Researcher: How does a helical minibinder grip a surface of strands and loops, where greasy side chains lie among backbone groups that need hydrogen bonds? That is the problem at this site on phosphate propanoyltransferase.

The target sequence, possibly one domain of the protein, is: MDKEQLIRLVVEKIQEKLASNPPCIPASPSYPVSIGISNRHVHLSQAHVEVLFGPGYQLTPVKELQPGQFAAAETLTLVGPKGSLAKVRVLGPARRLTQVEISRTDGFTLGVFPPVRDSGFLQGTPGLVLVGPAGCLKITEGVICAARHIHFHPADAERMGIRDGDRLAVKIQGDRALVFDNVLARVNENYRLEMHIDTDEANAAGVRNGDTGILLLRQEGS

The starting binder is: QDESEDREMLIRVLAKIMRVLGDRGDHEKFQRVMEAIRRNGVGLIRAMARMDPDELERLFRSL

Here is the predicted structure of the unmutated complex.
């Protein structure tokens, strides 16, 4: 065996050893995420706060939710063609657009079909009548079933390799185990880490407020 | 007592109005119906609560 043949044999053995022991691909990381269940609620413009609750009215904070957002003391009634839902929570502070967030089950009660939407994407959605203690109004659009999402502080997102707008998967364990796919990542300085789902989703998964899901992180494309 | 009953009646009437007018149409007519209620008070609400959909539609055409 000449030197060139020996070199080729050695190179082939090295290549065989590398192929039989490929670089380790780390197991896909997973991360526990606390789950918050969002019951039906409404965000109001200030103009609509004043129609429903009176001129100059300011919403009354009673519980902080995400930083800079609160559950208000005020409630209102939603009215649709087939029924109504009383004591619906108002969230504040007032926003530019009035947005009604309900489950699909609530939609059947009211006689409307809420499409799944990210917050703020209200064009073409149905309307409802809102009734407050000082007045009522009809909105022509703004009724949605909120898309399930996770709020991230930028520090958490960077640690986990997540970008705003990413679509994630969350595994739920237990008797009604499932994987929530298509979970929107929302990254903002004002957010604390929490997954938000509605009451229909919670019931499907057998989840209660404060339960933990397992965020399944992908390290390579599809 | 009477205010609570009137509020419940208003809510039932609003659902009837939504059924007759539809959830996406006739926003201007909804506003005219609400203005008529404001002008005439609880008496109109009570009358509307007793009307069937055909009677309501005829009333709405007159507004």
């Amino acid at each position: 065996m000449d030197k060139e043949q020996l070199i080729r044999l050695v190179v082939e053995k090295i290549q065989e050893k590398l192929a039989s022991n490929p670089p380790c691909i780390p197991a896909s990381p997973s991360y526990p995420v606390s789950i918050g269940i969002s019951n039906r609620h409404v965000h109001l413009s200030q103009a609509h706060v004043e129609v429903l609750f009176g001129p100059g009215y300011q919403l009354t904070p009673v519980k902080e939710l995400q930083p800079g957002q609160f559950a208000a003391a005020e409630t209102l009634t939603l009215v649709g063609p087939k029924g109504s839902l009383a004591k619906v929570r108002v969230l504040g502070p007032a926003r530019r657009l009035t947005q009604v967030e309900i489950s699909r089950t609530d939609g059947f009660t009211l006689g409307v079909f809420p499409p799944v939407r990210d917050s703020g994407f209200l064009q073409g959605t149905p309307g409802l009548v809102l009734v407050g203690p000082a007045g009522c109004l009809k909105i022509t659009e703004g009724v949605i079933c909120a898309a399930r999402h996770i709020h991230f502080h930028p520090a958490d997102a960077e640690r986990m390799g997540i970008r705003d707008g990413d679509r994630l998967a969350v595994k739920i364990q237990g008797d009604r185990a499932l994987v929530f796919d298509n979970v929107l990542a929302r990254v903002n300085e004002n957010y604390r880490l929490e997954m938000h789902i509605d009451t229909d989703e919670a019931n499907a998964a057998g989840v209660r407020n404060g339960d933990t899901g397992i965020l399944l992180l992908r390290q390579e494309g599809s | 007592q009477d205010e609570s009953e009137d509020r419940e009646m208003l809510i039932r009437v609003l659902a009837k109005i939504m059924r007759v007018l539809g959830d996406r149409g006739d926003h201007e007519k909804f506003q005219r119906v609400m203005e008529a209620i404001r002008r005439n008070g609880v008496g109109l609400i009570r009358a509307m609560a007793r009307m069937d959909p055909d009677e309501l539609e005829r009333l709405f055409r007159s507004l």

Modeller: Burying nonpolar surface generally helps, while taking water from a polar group is costly unless it finds a new partner. All structures here are computed, so every effect on binding is a prediction rather than a measurement.

Researcher: In the binder's first helix, R19 rests on target P81 and hydrogen-bonds to its backbone. In the second, M34 lies against target C136. Is the candidate with R19→N and M34→G worse at binding than the start?

Modeller: Yes, it is predicted to be far worse, with no reliable bound arrangement. Asparagine may be too short, while glycine removes a side chain and tends to destabilize helices.

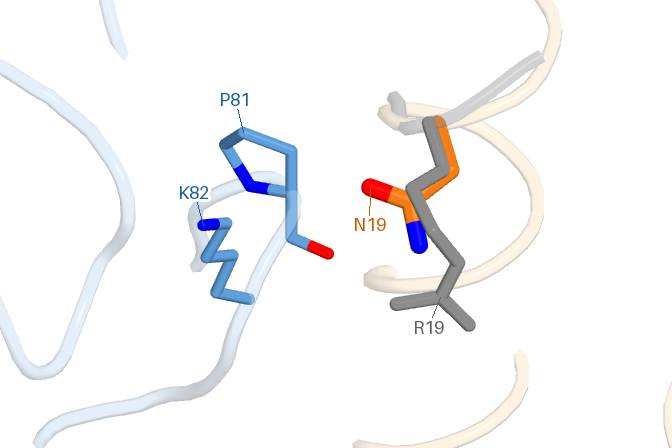
R19→N is overlaid on the earlier pose, with the old side chain gray, the new one orange, and target P81 and K82 blue. These views use one predicted model apiece and draw its polar contacts as dashes; some don't hold up in repeat predictions, and the text doesn't count them.

Researcher: Binder R7, in the first helix, and loop residue R24 hydrogen-bond to the target backbone at G132 and G124, respectively. Second-helix F30 meets target V129 and K138. Give a verdict on R7→L, R24→E and F30→W: tighter, looser, or the same?

Modeller: Much looser, as modelled. Its placement is uncertain, so crowding by tryptophan is only a guess.

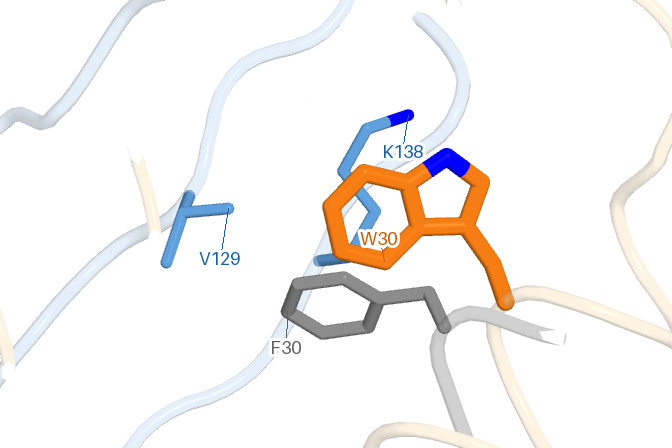
F30→W is shown with target V129 and K138.

Researcher: Binder L14, in the first helix, sits against target V129, and R24 bonds to target G124. With L14→V and R24→F, does the binder become less sticky?

Modeller: Yes, far less in the prediction, and no clear pose emerges. Valine is shorter and less suited to helices, which could loosen the fit on target V129.

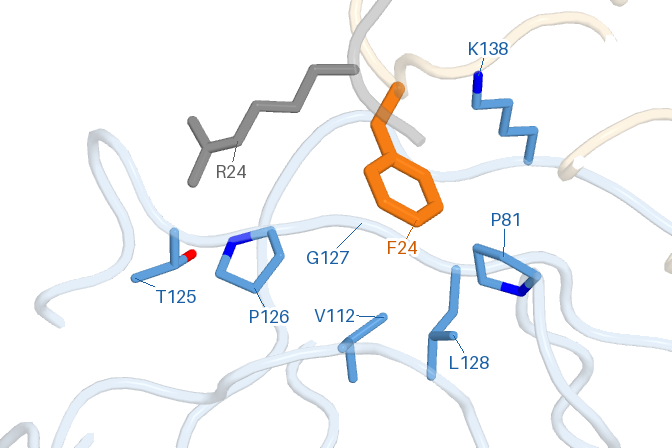
R24→F is shown with target P81, P126, L128 and K138.

Researcher: Next come R24→K, H27→F and M34→I. The old residues contact target G124, T140 and C136, respectively, with H27 in the binder's second helix. Is this worse than the running best?

Modeller: Yes, computed binding is far worse. Even with two conservative changes, there are no trustworthy contacts to explain why.

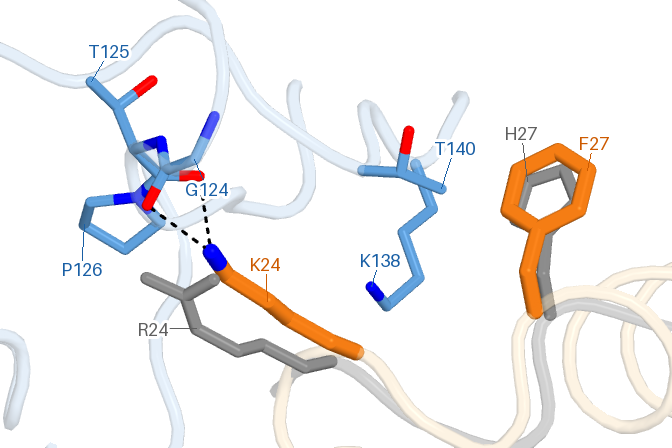
H27→F and R24→K are shown with target G124, K138 and T140.

Researcher: First-helix A15 grazes target V79, G80 and P81, while binder R24 reaches target G124. What is the verdict on A15→F with R24→Y?

Modeller: Much looser, by prediction, without a settled pose. Either aromatic ring might be hard to accommodate.

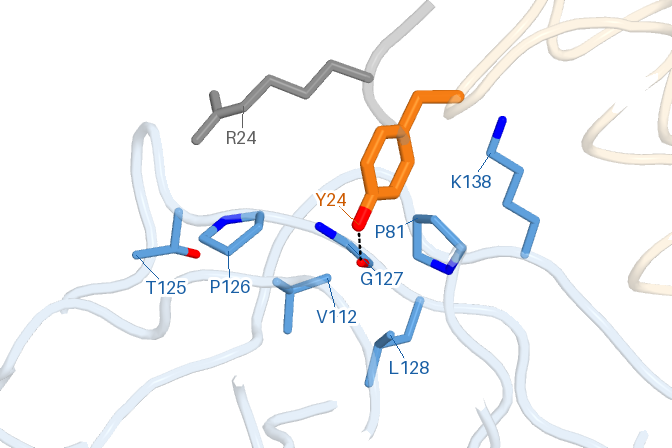
R24→Y is shown with target P81, P126, L128 and K138.

Researcher: Along the binder's first helix, I11 brushes target T77, V79 and S84, L14 meets target V129, and A15 skims target V79 through P81. Do I11→M, L14→Q and A15→Q make it less sticky?

Modeller: Yes, expected binding drops sharply. The geometry is unresolved, but polar glutamines plausibly suit the target's valines poorly.

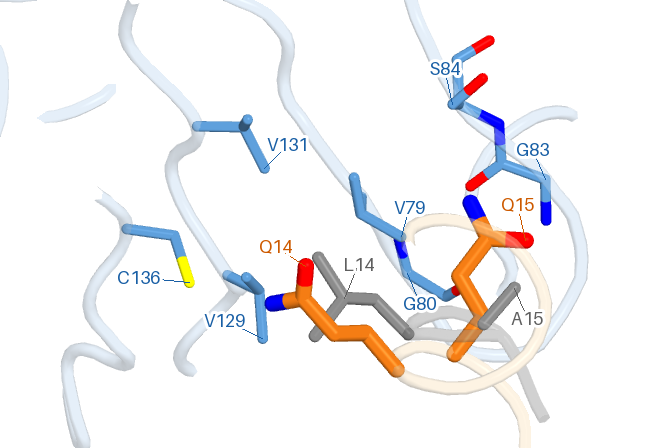
L14→Q and A15→Q are overlaid on the earlier pose beside target V79, V129 and V131.

Researcher: Binder A15 has only that light contact, and P53, in the fourth helix, has no lasting one. Is A15→I with P53→D worse than the running best?

Modeller: No, it is predicted to be better, and both changes carry forward. Binder I15 nestles against target V79 and G83, and I11 now presses on target V79 and V131, although R19 loses its hydrogen bond to target P81. Isoleucine probably fills space that alanine leaves open. Binder D53 still has no steady contact, but an indirect contribution is possible.

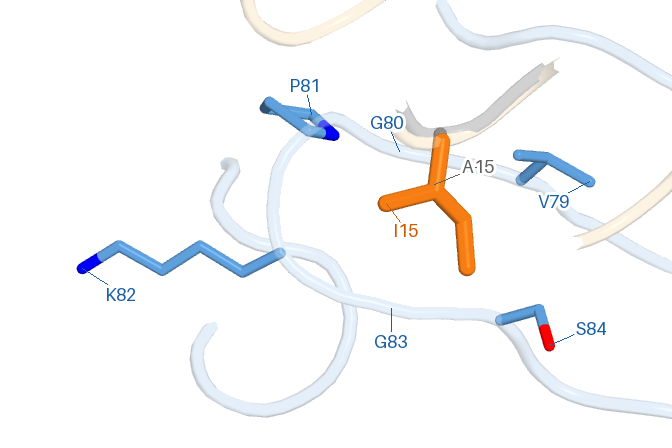
A15→I is shown with target V79 through S84.

Researcher: In this new running best, L14 still meets target V129 and R24 bonds to target G124. Is L14→V with R24→P tighter, looser, or the same?

Modeller: Far looser in the model, with no dependable placement. Shortened leucine packing or an altered loop could be responsible, and this pair cannot separate them.

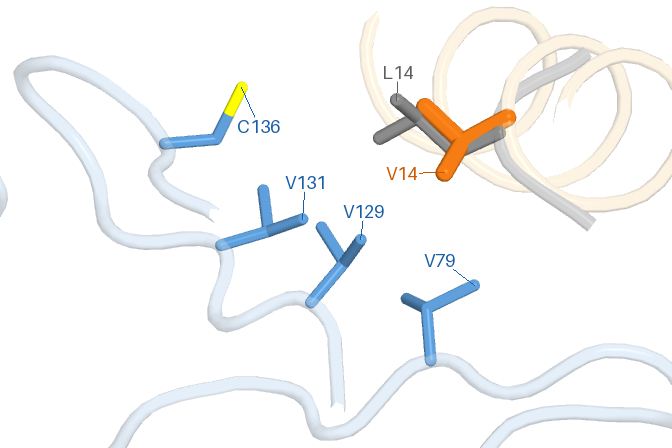
L14→V is shown with target V79, V129, V131 and C136.

Researcher: First-helix M18 spans target G80, P81, L128, V129 and K138. Binder I11 covers target T77, V79 and V131, and R24 holds target G124. Do I11→M, M18→V and R24→Q reduce stickiness?

Modeller: Yes, the predicted loss is large. Binder V18 keeps target G80, P81 and V129 but misses L128 and K138. Binder M11 only skims the surface, Q24 has no steady partner, and I15 slips off target V79. Thinner nonpolar packing is the likely cost, though no single change is isolated.

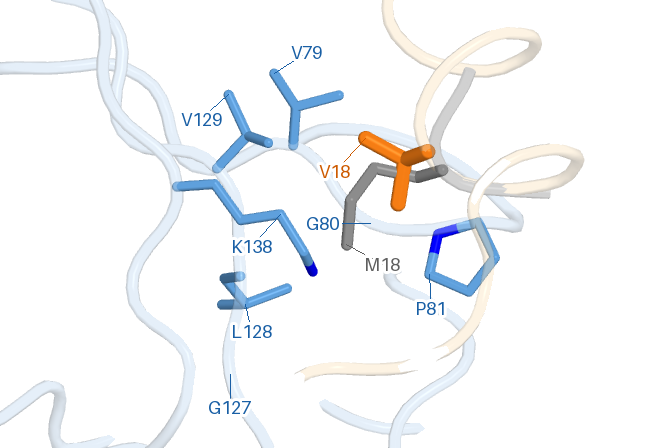
M18→V is shown with target G80, P81, L128, V129 and K138.

Researcher: Binder loop residue D23 lightly touches target P126, G127, K138 and T140, while L14 and R24 engage target V129 and G124. Is the candidate with L14→V, D23→G and R24→P worse?

Modeller: Yes, far worse as computed, with no credible pose. Adding glycine does not rescue the earlier pair.

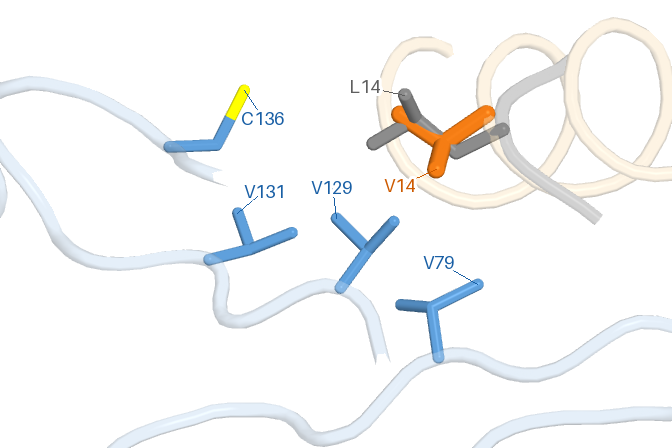
L14→V is shown among target V79, V129, V131 and C136.

Researcher: What is the verdict on I11→W, M18→Q and F30→V? Binder I11 lies on target T77, V79 and V131, M18 bridges the target's P81 and V129 region, and F30 meets target V129, L137 and K138.

Modeller: Much looser, the prediction says, and the contacts are uncertain. Added bulk, added polarity and a lost ring could each disturb the hydrophobic face.

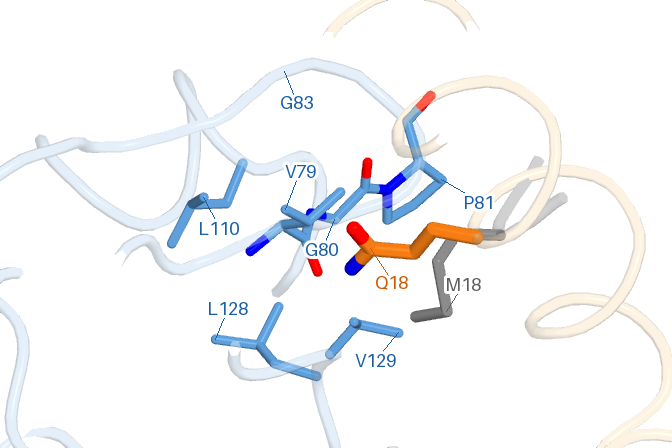
M18→Q is overlaid on the earlier pose beside target G80, P81, L128 and V129.

Researcher: Binder I15 sits on target V79 and G83, and D23 grazes the area around target K138. With I15→K and D23→A, is the binder less sticky?

Modeller: Yes, modelled binding is far weaker, without a convincing pose. Lysine would put a charge against nonpolar surface, a plausible penalty, though the loop change may also matter.

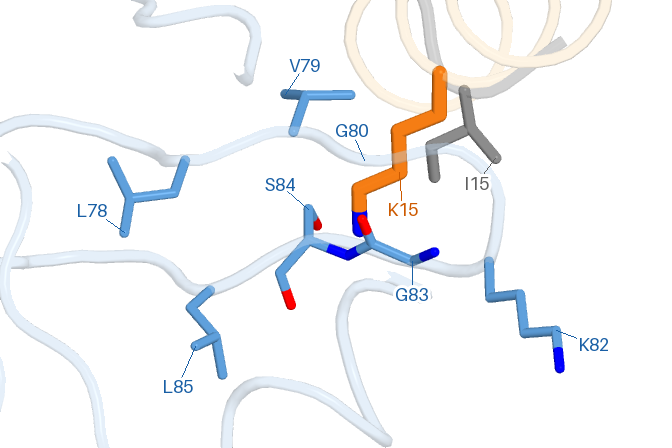
I15→K is overlaid on the earlier pose beside target V79, K82 and G83.

Researcher: Binder R19 now only brushes target P81, and H27 leans on target T140. Is R19→L with H27→W worse than the running best?

Modeller: Yes, far worse by prediction. Tryptophan may be too large beside that threonine, but there is no reliable structure to confirm it.

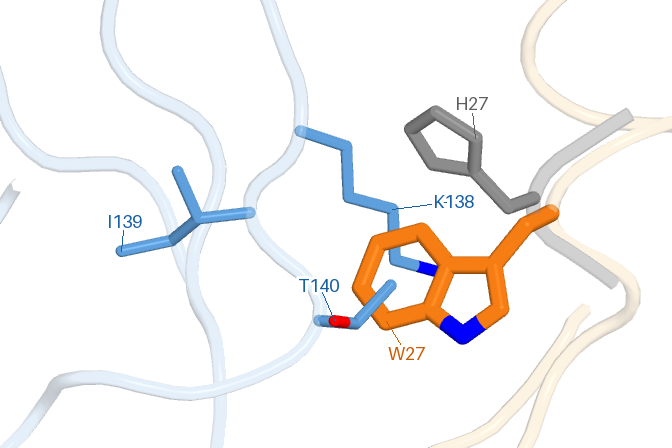
H27→W is shown with target K138, I139 and T140.

Researcher: Take I11→N, R24→W and M34→L, where the old residues contact the target's V79 patch, G124 and C136, respectively. Tighter, looser, or the same?

Modeller: Much looser, as computed, with the placement in doubt. Asparagine would trade a greasy contact for a small polar group, which is one possible cause.

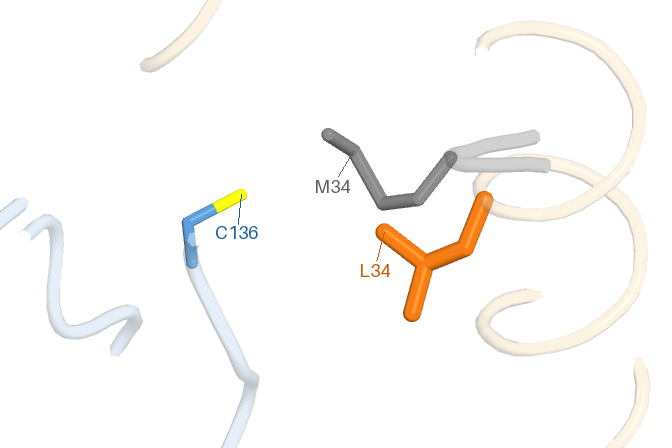
M34→L is overlaid on the earlier pose beside target C136.

Researcher: Binder L14 and F30 share target V129, F30 also reaches target L137 and K138, and R19 skims target P81. Do L14→W, R19→I and F30→V make it less sticky?

Modeller: Yes, it is expected to be much less sticky, and the pose is undetermined. Enlarging one side chain while shrinking its partner probably fails to preserve their joint shape.

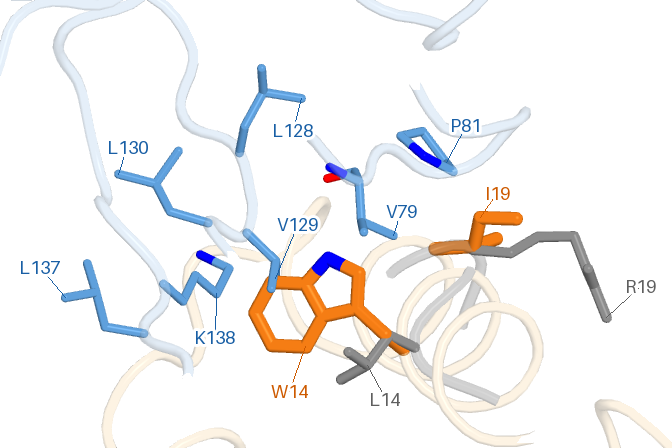
L14→W and R19→I are overlaid on the earlier pose beside target V79, P81 and V129.

Researcher: Binder H27 rests on target T140, while third-helix A49 has no regular target contact. Is H27→Q with A49→V worse than the running best?

Modeller: No, predicted binding is better, and both changes are kept. Binder Q27 lies against target K138 and T140 and hydrogen-bonds to the K138 backbone. Its flexible amide seems suited to that exposed strand backbone. Binder V49 makes no steady contact, though it could act through the fold.

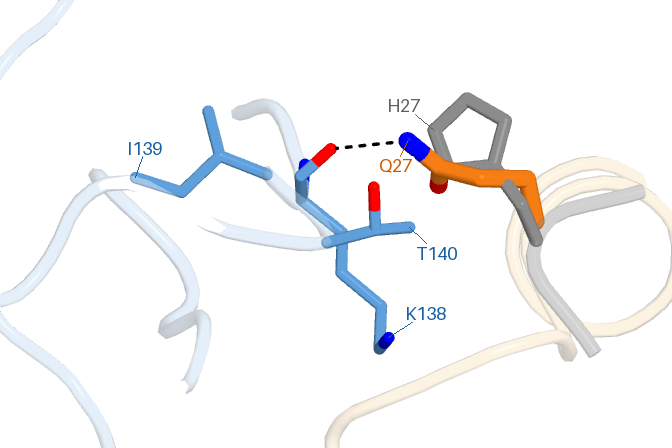
H27→Q is shown with target K138, I139 and T140.

Researcher: Binder D23 now uses its backbone to hydrogen-bond to target K138, and third-helix R46 has no consistent partner. What is the verdict on D23→G with R46→K?

Modeller: About the same in the model, so neither is adopted. Binder G23 only grazes target G127 and K138 through T140, K46 stays unengaged, and F30 leaves target L137. The aspartate side chain appears dispensable.

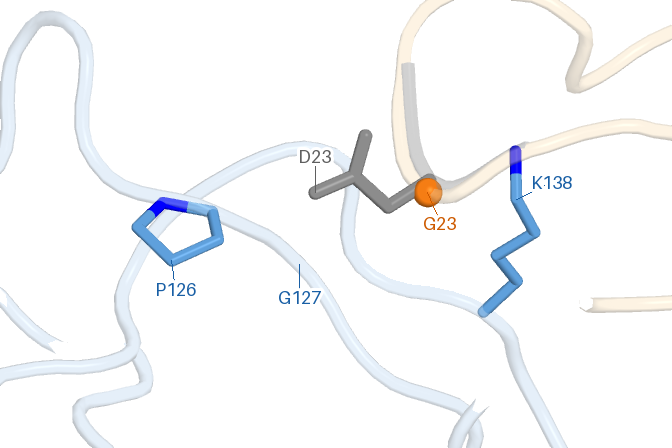
D23→G is shown with target P126, G127 and K138.

Researcher: Binder D23 and R24 hydrogen-bond to target K138 and G124, respectively, and second-helix E35 has no stable contact. With D23→G, R24→P and E35→A, does the binder become less sticky?

Modeller: No, it is predicted to be stickier, and all three are retained. Binder G23 keeps the backbone bond to target K138, P24 settles on target T140, and Q27 gains a further hydrogen bond to target K138. Binder A35 remains unengaged, and F30 loses target L137. Glycine's freedom beside proline's rigidity may reshape the loop favorably, while alanine may steady the helix.

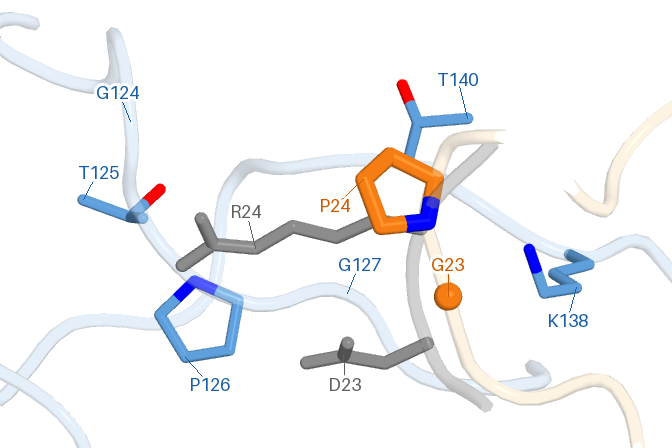
D23→G and R24→P are shown with target G124, K138 and T140.

Researcher: Which design is best overall?

Modeller: That candidate, predicted to bind far better than the start, with a confidently modelled interface. It carries A15→I, D23→G, R24→P, H27→Q, E35→A, A49→V and P53→D.

Its sequence is: QDESEDREMLIRVLIKIMRVLGGPGDQEKFQRVMAAIRRNGVGLIRAMVRMDDDELERLFRSL

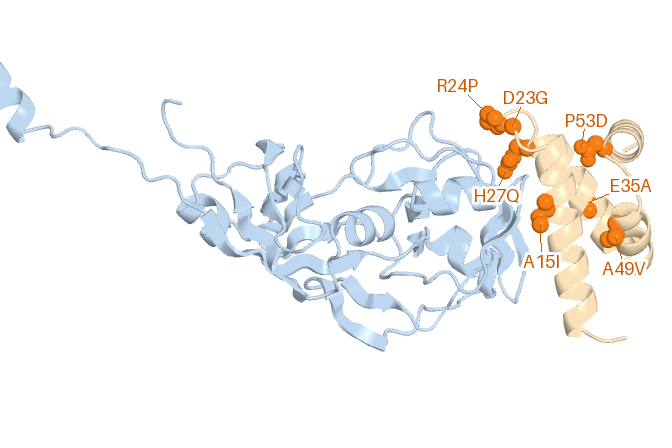
The final complex shows the target in pale blue and the binder in pale orange, with side chains that differ from the start as orange spheres.

Researcher: What does this target want from a binder?

Modeller: The predictions favor a closely fitted hydrophobic face. Binder I11 and I15 supply branched side chains around target V79, while binder L14, the long M18 and the aromatic F30 converge on target V129. At the margins, binder R19 rests on target P81 and binder M34 on target C136. Beside that face, they favor a glycine and proline at binder positions 23 and 24 and an amide at 27, which hydrogen-bond to target K138 and cover T140. The original arginine hydrogen bonds to the target backbone appear expendable.

They disfavor candidates that put polar or charged groups on the hydrophobic face, add large aromatics, or shorten binder L14, M18 or F30. L14→V is especially suspect, since the same loop changes fare badly with it and well without it, though other positions differ too. Because every candidate combines changes, these preferences for individual positions remain inferences.